Single-residue swaps in a nanobody designed against a MerR family regulator

The target is a MerR family transcriptional regulator from Pseudomonadota.

Target sequence: MSEYTALIHGVVVEENVDLNLIELCRASHAPVEQIHVWVVEGVLEPEGQTPTEWRFRGPSLRRARLAVRLTRDLDVNAAGVALALDLMDEIAGLRAKLQHLAVHEIDA

Starting nanobody (VHH), numbered sequentially along the chain: QVQLQESGGGLVQAGGSLRLSCTTSGRTSRIYSLDWFRQAPGEEREFVGAIFWWLDSTDYADSVKGRFTISRDNAKNTFYLQMNSLKTEDTAVYYCAALVKDPDNEYVVDQYWGQGTQVTVSS

Structure prediction before any mutation:
Amino acid sequence: MSEYTALIHGVVVEENVDLNLIELCRASHAPVEQIHVWVVEGVLEPEGQTPTEWRFRGPSLRRARLAVRLTRDLDVNAAGVALALDLMDEIAGLRAKLQHLAVHEIDA
Amino acid sequence: QVQLQESGGGLVQAGGSLRLSCTTSGRTSRIYSLDWFRQAPGEEREFVGAIFWWLDSTDYADSVKGRFTISRDNAKNTFYLQMNSLKTEDTAVYYCAALVKDPDNEYVVDQYWGQGTQVTVSS
């Protein structure tokens, strides 16, 4: 049985978020300076002109949490985090294309 | 806890200059960034510019870029908005706002606002 339905309301969902800077820092366990560096480096791309107005949407929480792990566990600097996330996105895209091709060959 | 106090507003003729101040007090060593906003009567609050002193950089709204400059004086705990080539469209209440790091939790920041200072630009 899924107690999970009740737990979903208390668990931060990593996809399709809409968080301000204050909320993102708390949810990702990253200091505000680190979040700002990741915005400058393109790891995170909020809407808004200034940290006070930033809105972090879509996969931003997942990306921030991954950036935290890369930084703390592997001692990767912000430029390296940006590269790593770009490569991970490319891999995910390629895997999606391979699944699509496999489905079409089966159907044909 | 941080308090912000704007000053330096007033009446100025178009084409003139005015310098606003935002004096900070309290736990100012934990201030992360300072923003300037403005609000004209009947309009939404508008971003003017920001200073991020840990990066030693500034950013400005397109409508004021090249005319306004933000600076700071750490000895006086004061931030300035230098406004040059003022236009009647610059008439507004100007606010400073700060993001301040929580002393007990490194992952928490809070936002503080000043009370605002009126700037009126006459033709």

All structures and outcomes here come from computed predictions of the interface, and none from measurement.

The first candidate carries K101Y in CDR3 of the starting design, which serves as the initial incumbent. K101 rests against target V32 and E33 and forms a salt bridge with the latter. When placed in the incumbent, the swap shifts predicted binding unfavorably, and lysine stays. The variant has no reliable pose from which to read contacts, but a neutral tyrosine cannot form the salt bridge, which probably accounts for the loss.

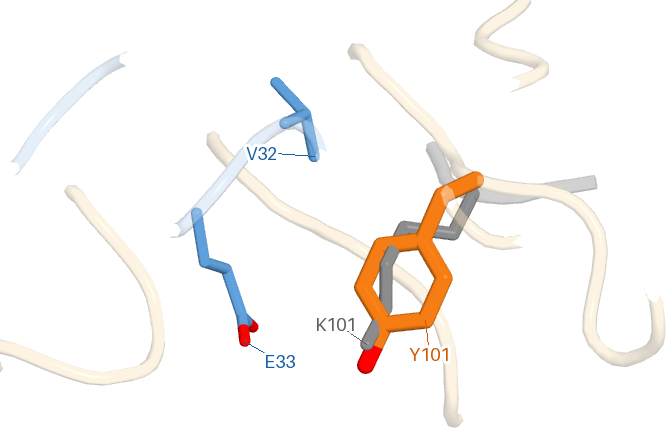
K101Y beside target V32 and E33, with the old side chain in gray, the new one in orange and target residues in blue. Throughout, dashed lines are the polar contacts of just the one model drawn; some don't hold up in repeat predictions, and the text doesn't count them.

L55S replaces a CDR2 leucine that touches the helical target residue H36. With this swap, predicted binding stays roughly put, and the incumbent is retained. S55 makes no lasting contact with the target, and binder Y32 loses touch with target E33. Meanwhile, binder D59 and the backbone of binder Y60 gain hydrogen bonds to target Q49, so the losses and gains may offset each other.

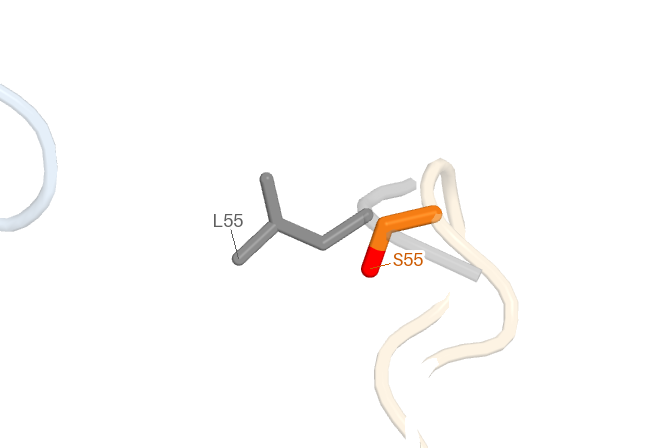
L55S, with the old binder laid onto the new pose and no target residue near enough to draw.

Y32F removes the hydroxyl from a CDR1 tyrosine that lies against target V32, E33 and H36 and hydrogen-bonds to H36. The outcome is a gain in predicted binding, and this candidate becomes the incumbent. F32 gives up the hydrogen bond, keeps all three neighbors and adds target P51. The ring appears to matter more than the hydroxyl. A polar group must shed water to enter an interface, and its hydrogen bond does not always repay that cost.

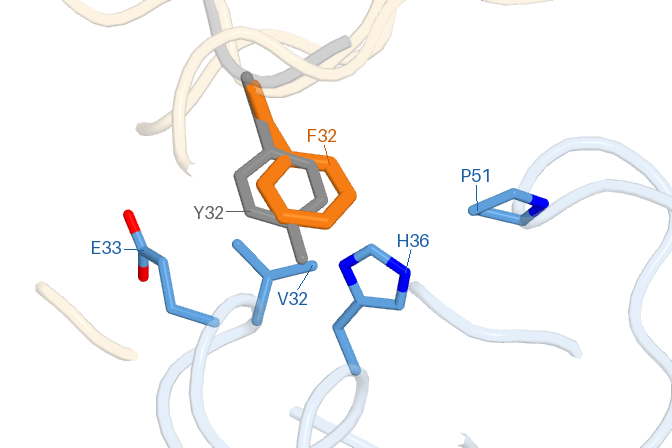
Y32F among target V32, E33, H36 and P51.

L99H alters a CDR3 leucine that sits against target P51. Grafting it onto the incumbent greatly loosens the modelled grip on the target, and the swap is dropped. No dependable pose emerges. A likely explanation is that the nonpolar proline ring suits a hydrocarbon partner and offers nothing to the polar nitrogens of histidine.

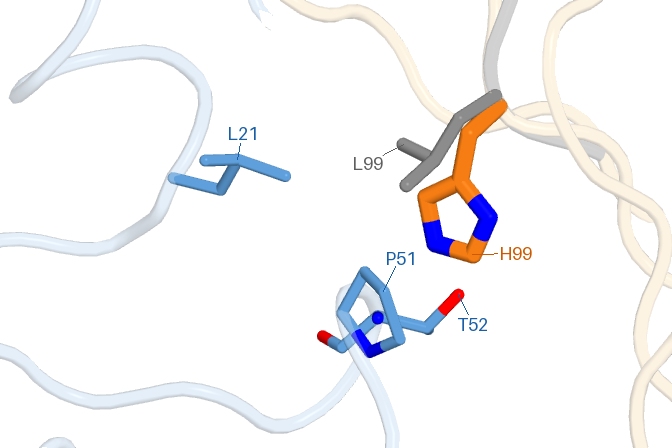
L99H laid onto the earlier design's pose, with target L21, P51 and T52.

L99W exchanges the same leucine, still next to target P51, for tryptophan. Predicted binding under this swap is severely impaired, so L99 remains. This variant also cannot be placed on the target with confidence. Because tryptophan is largely hydrophobic, polarity alone is unlikely to explain both results at position 99. The site may instead lack room for a rigid, flat ring.

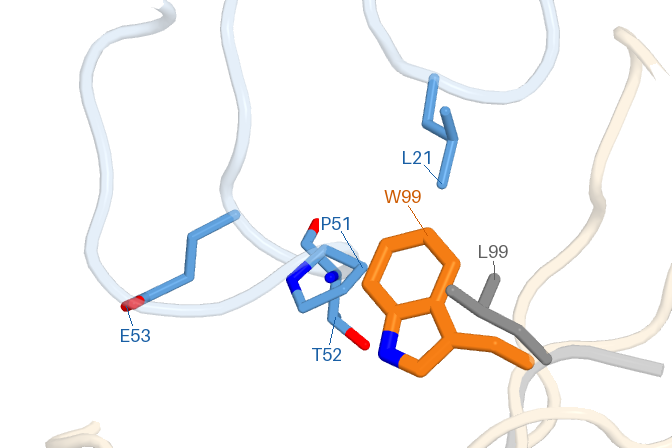
L99W superposed on the earlier design's pose, with target L21, P51, T52 and E53.

K101E reverses the charge of the CDR3 lysine that touches target V32 and pairs with target E33. In the incumbent, it shifts computed binding very unfavorably and is set aside. The bound arrangement is uncertain, but a glutamate here would presumably repel E33. The order at this position, with positive lysine ahead of neutral tyrosine and negative glutamate costing the most, fits a need for complementary charge.

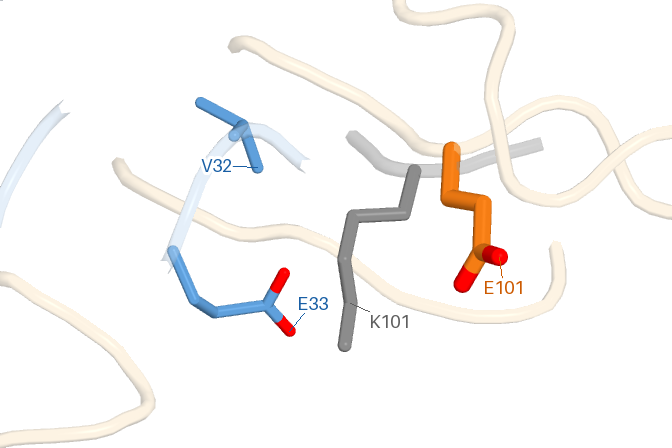
K101E next to target V32 and E33.

F52V shortens a CDR2 residue whose ring contacts target H36 and P51. Predicted binding goes up, and the incumbent now carries Y32F/F52V. V52 keeps only the contact with target P51. Elsewhere, binder D59 gains a hydrogen bond to target Q49, while binder Y107 loses one to target R72. The smaller side chain may let CDR2 settle more comfortably against the target loop bearing Q49, although the contacts alone do not clearly explain the gain.

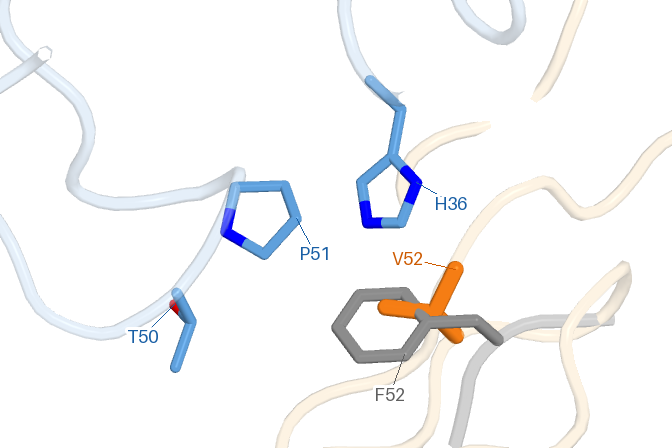
F52V with target H36, T50 and P51.

A50K puts a long, charged side chain in place of a CDR2 alanine that rests on target T50. The result is a large loss of predicted binding, and alanine is kept. No trustworthy pose is available for the variant. Alanine reaches the target with only a methyl group, which suggests a gap too narrow for lysine and a poor place to bury a charge.

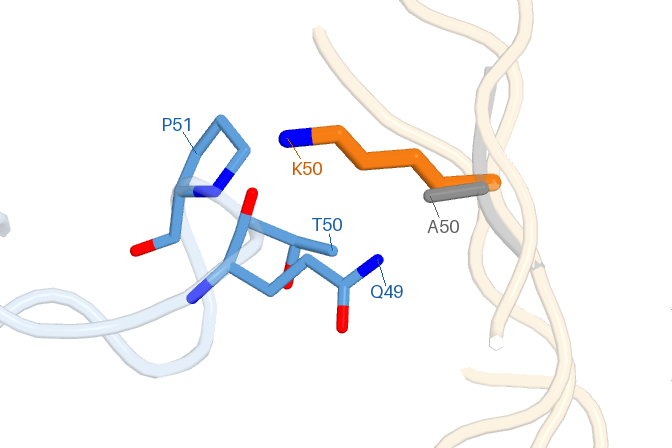
A50K laid onto the earlier design's pose, with target Q49, T50 and P51.

F32L changes the CDR1 phenylalanine that touches target V32, E33, H36 and P51. Adding it to the incumbent sharply loosens the predicted grip, so F32 stays. The new contacts cannot be assigned reliably. Leucine is hydrophobic but shorter and not flat, and it may be unable to span these neighbors. Taken with Y32F, the result suggests that the site prefers an aromatic ring without a polar tip.

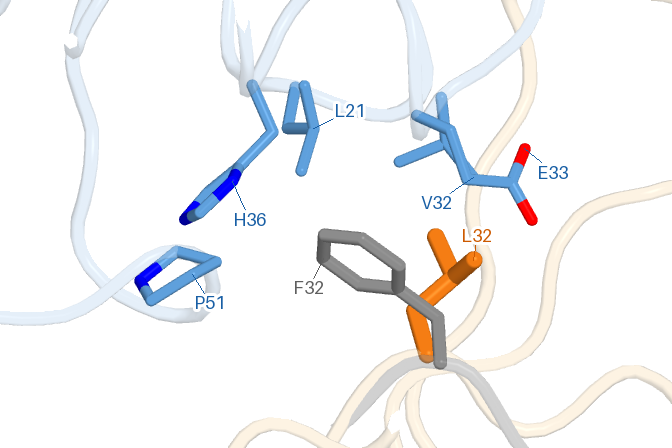
F32L overlaid on the earlier design's pose, with target L21, V32, E33, H36 and P51.

Y107H replaces the CDR3 tyrosine that lies along the target loop of H29, A30 and P31. Modelled binding under this swap is strongly impaired, and the incumbent stands. The candidate yields no convincing complex. Histidine retains a ring, but a smaller and more polar one that is probably a poorer match for the alanine and proline in this loop.

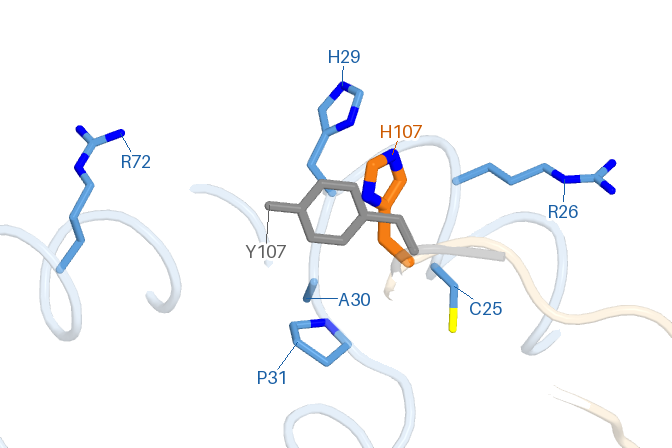
Y107H with target C25, R26, H29, A30, P31 and R72.

Y107R introduces a positive charge where the same tyrosine meets target H29, A30 and P31. Placed in the incumbent, it causes a large unfavorable shift in predicted binding and is not kept. The pose is again unresolved. Arginine may be repelled by nearby target R26 and R72, and like histidine it brings polar nitrogens to a partly nonpolar surface.

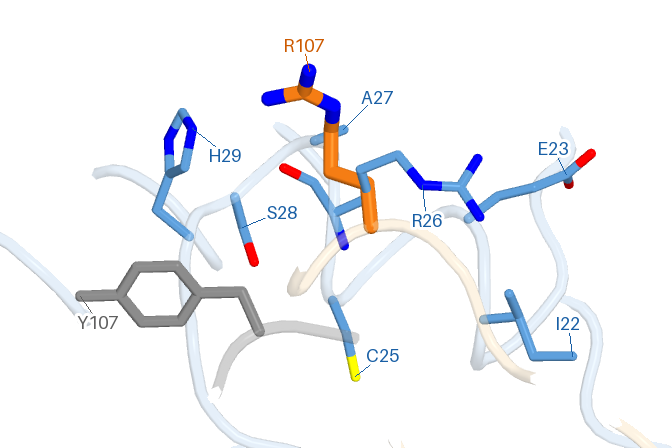
Y107R laid onto the earlier design's pose, with target I22, E23, C25, R26, A27, S28 and H29.

W53L changes a CDR2 tryptophan that has no persistent contact with the target. With this swap, computed binding goes up, making Y32F/F52V/W53L the incumbent. L53 likewise has no regular target partner. However, the adjacent binder W54 gains a hydrogen bond to target H36, and the backbone of binder Y107 gains one to the backbone of target R26. The benefit therefore seems indirect, perhaps because less bulk at position 53 lets the binding loops seat differently.

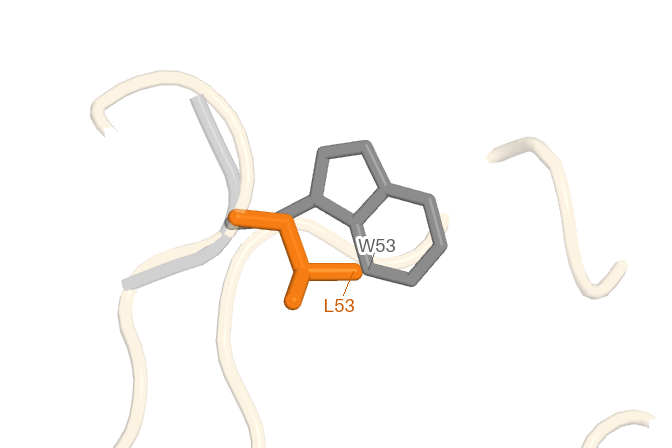
W53L, with no target residue close enough to be drawn.

W54Y replaces the CDR2 tryptophan that covers target E33, H36 and V37 and hydrogen-bonds to H36. The outcome is no real change in predicted binding, and the incumbent keeps W54. Y54 still touches target E33 and H36 and preserves the hydrogen bond, though it no longer reaches V37. Binder L55 also loses contact with target H36, and the backbone bond between binder Y107 and target R26 disappears. Either aromatic residue seems able to do the main job here, and the lost contacts appear to cost little in this variant.

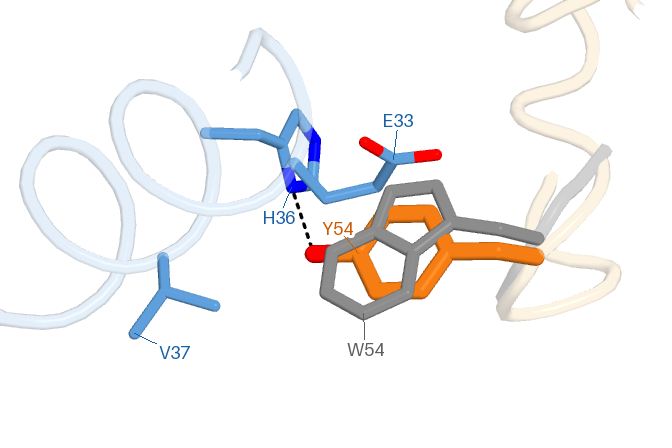
W54Y against target E33, H36 and V37.

Q111W enlarges a CDR3 glutamine that only grazes target I22 and T52. Grafting it onto the incumbent loosens the predicted grip by a wide margin, and glutamine is retained. No well-defined bound structure results. A light contact does not imply spare room, and the bulky indole may crowd the target or the binder's own CDR3.

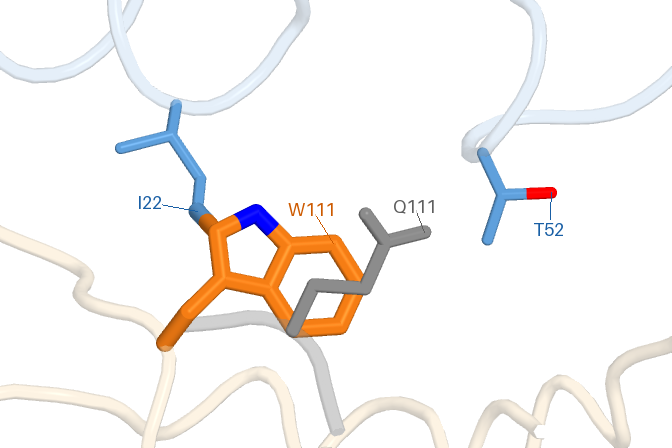
Q111W near target I22 and T52.

Y107A removes the ring of the CDR3 tyrosine that contacts target H29, A30 and P31 and bonds through its backbone to target R26. Predicted binding under this swap is impaired, and tyrosine stays. A107 still touches target H29 and A30 but loses the backbone bond and the contact with P31, which binder E106 now picks up. The penalty is smaller than with histidine or arginine, although those were tested in an earlier incumbent. Losing the ring's surface thus seems less harmful than substituting an ill-suited polar group.

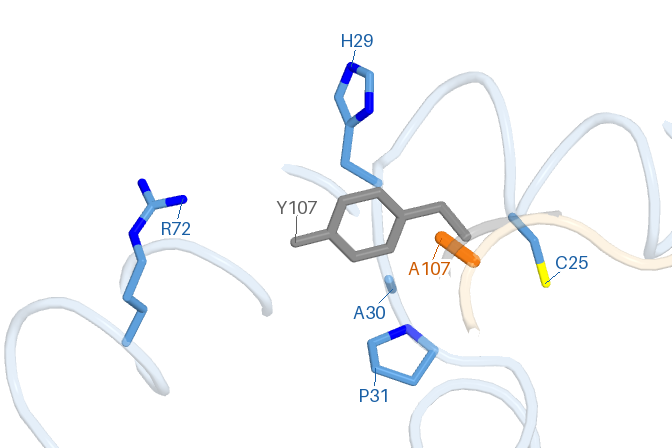
Y107A with target C25, H29, A30, P31 and R72.

Q111Y places tyrosine at the CDR3 position where glutamine brushes target I22 and T52. In the incumbent, the swap shifts predicted binding very unfavorably and is rejected. Y111 settles against target T52, but binder W54 loses its hydrogen bond to target H36, and binder L99 loses contact with target P51. Together with Q111W, this suggests that a large ring here displaces more valuable interactions.

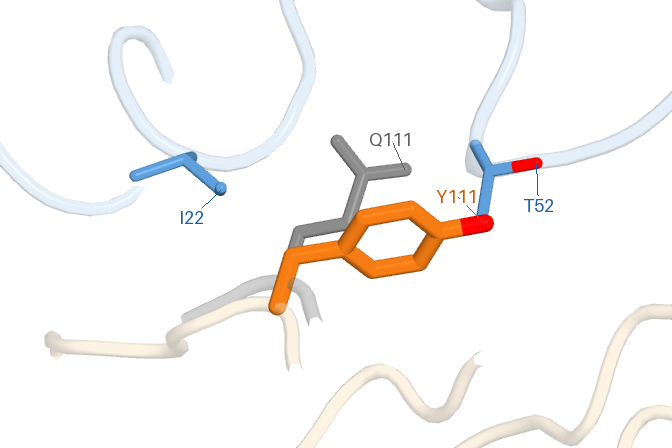
Q111Y beside target I22 and T52.

The best design overall is Y32F/F52V/W53L, which ranks far above the start in predicted binding and has a confidently modelled interface.

Final sequence: QVQLQESGGGLVQAGGSLRLSCTTSGRTSRIFSLDWFRQAPGEEREFVGAIVLWLDSTDYADSVKGRFTISRDNAKNTFYLQMNSLKTEDTAVYYCAALVKDPDNEYVVDQYWGQGTQVTVSS

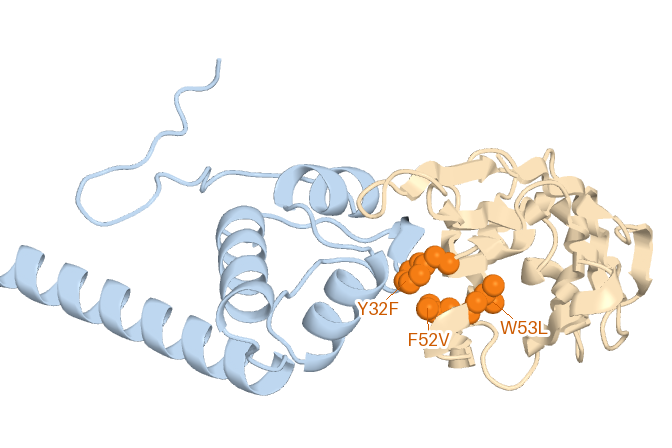
The whole final complex, with the target in pale blue, the binder in pale orange and the side chains changed by Y32F/F52V/W53L as orange spheres.

The predictions favor a binder that fits closely around target V32, E33, H36 and P51. On the binder, this means phenylalanine at 32, a compact hydrophobic residue such as valine at 52, leucine at 99 and a positive lysine at 101 to pair with target E33. Binder position 54 accepts tryptophan or tyrosine, each able to hydrogen-bond to target H36, while 107 prefers tyrosine against the target loop from H29 to P31. Leucine is favored over tryptophan at 53, apparently indirectly, and 55 tolerates serine. Binder D35, F37, F47, D59 and Y60 engage the target stretch from Q49 to E53, and binder V109 touches target I22 and V32, but no swap tests these positions.

The predictions disfavor several changes to the binder: removing or reversing the charge at 101, placing lysine at 50, introducing rings at 99 or 111, replacing the ring at 32 with leucine, and exchanging tyrosine at 107 for alanine or, especially, histidine or arginine. All three retained swaps make a side chain smaller while leaving it nonpolar, which suggests that this target rewards a precise fit more than added bulk.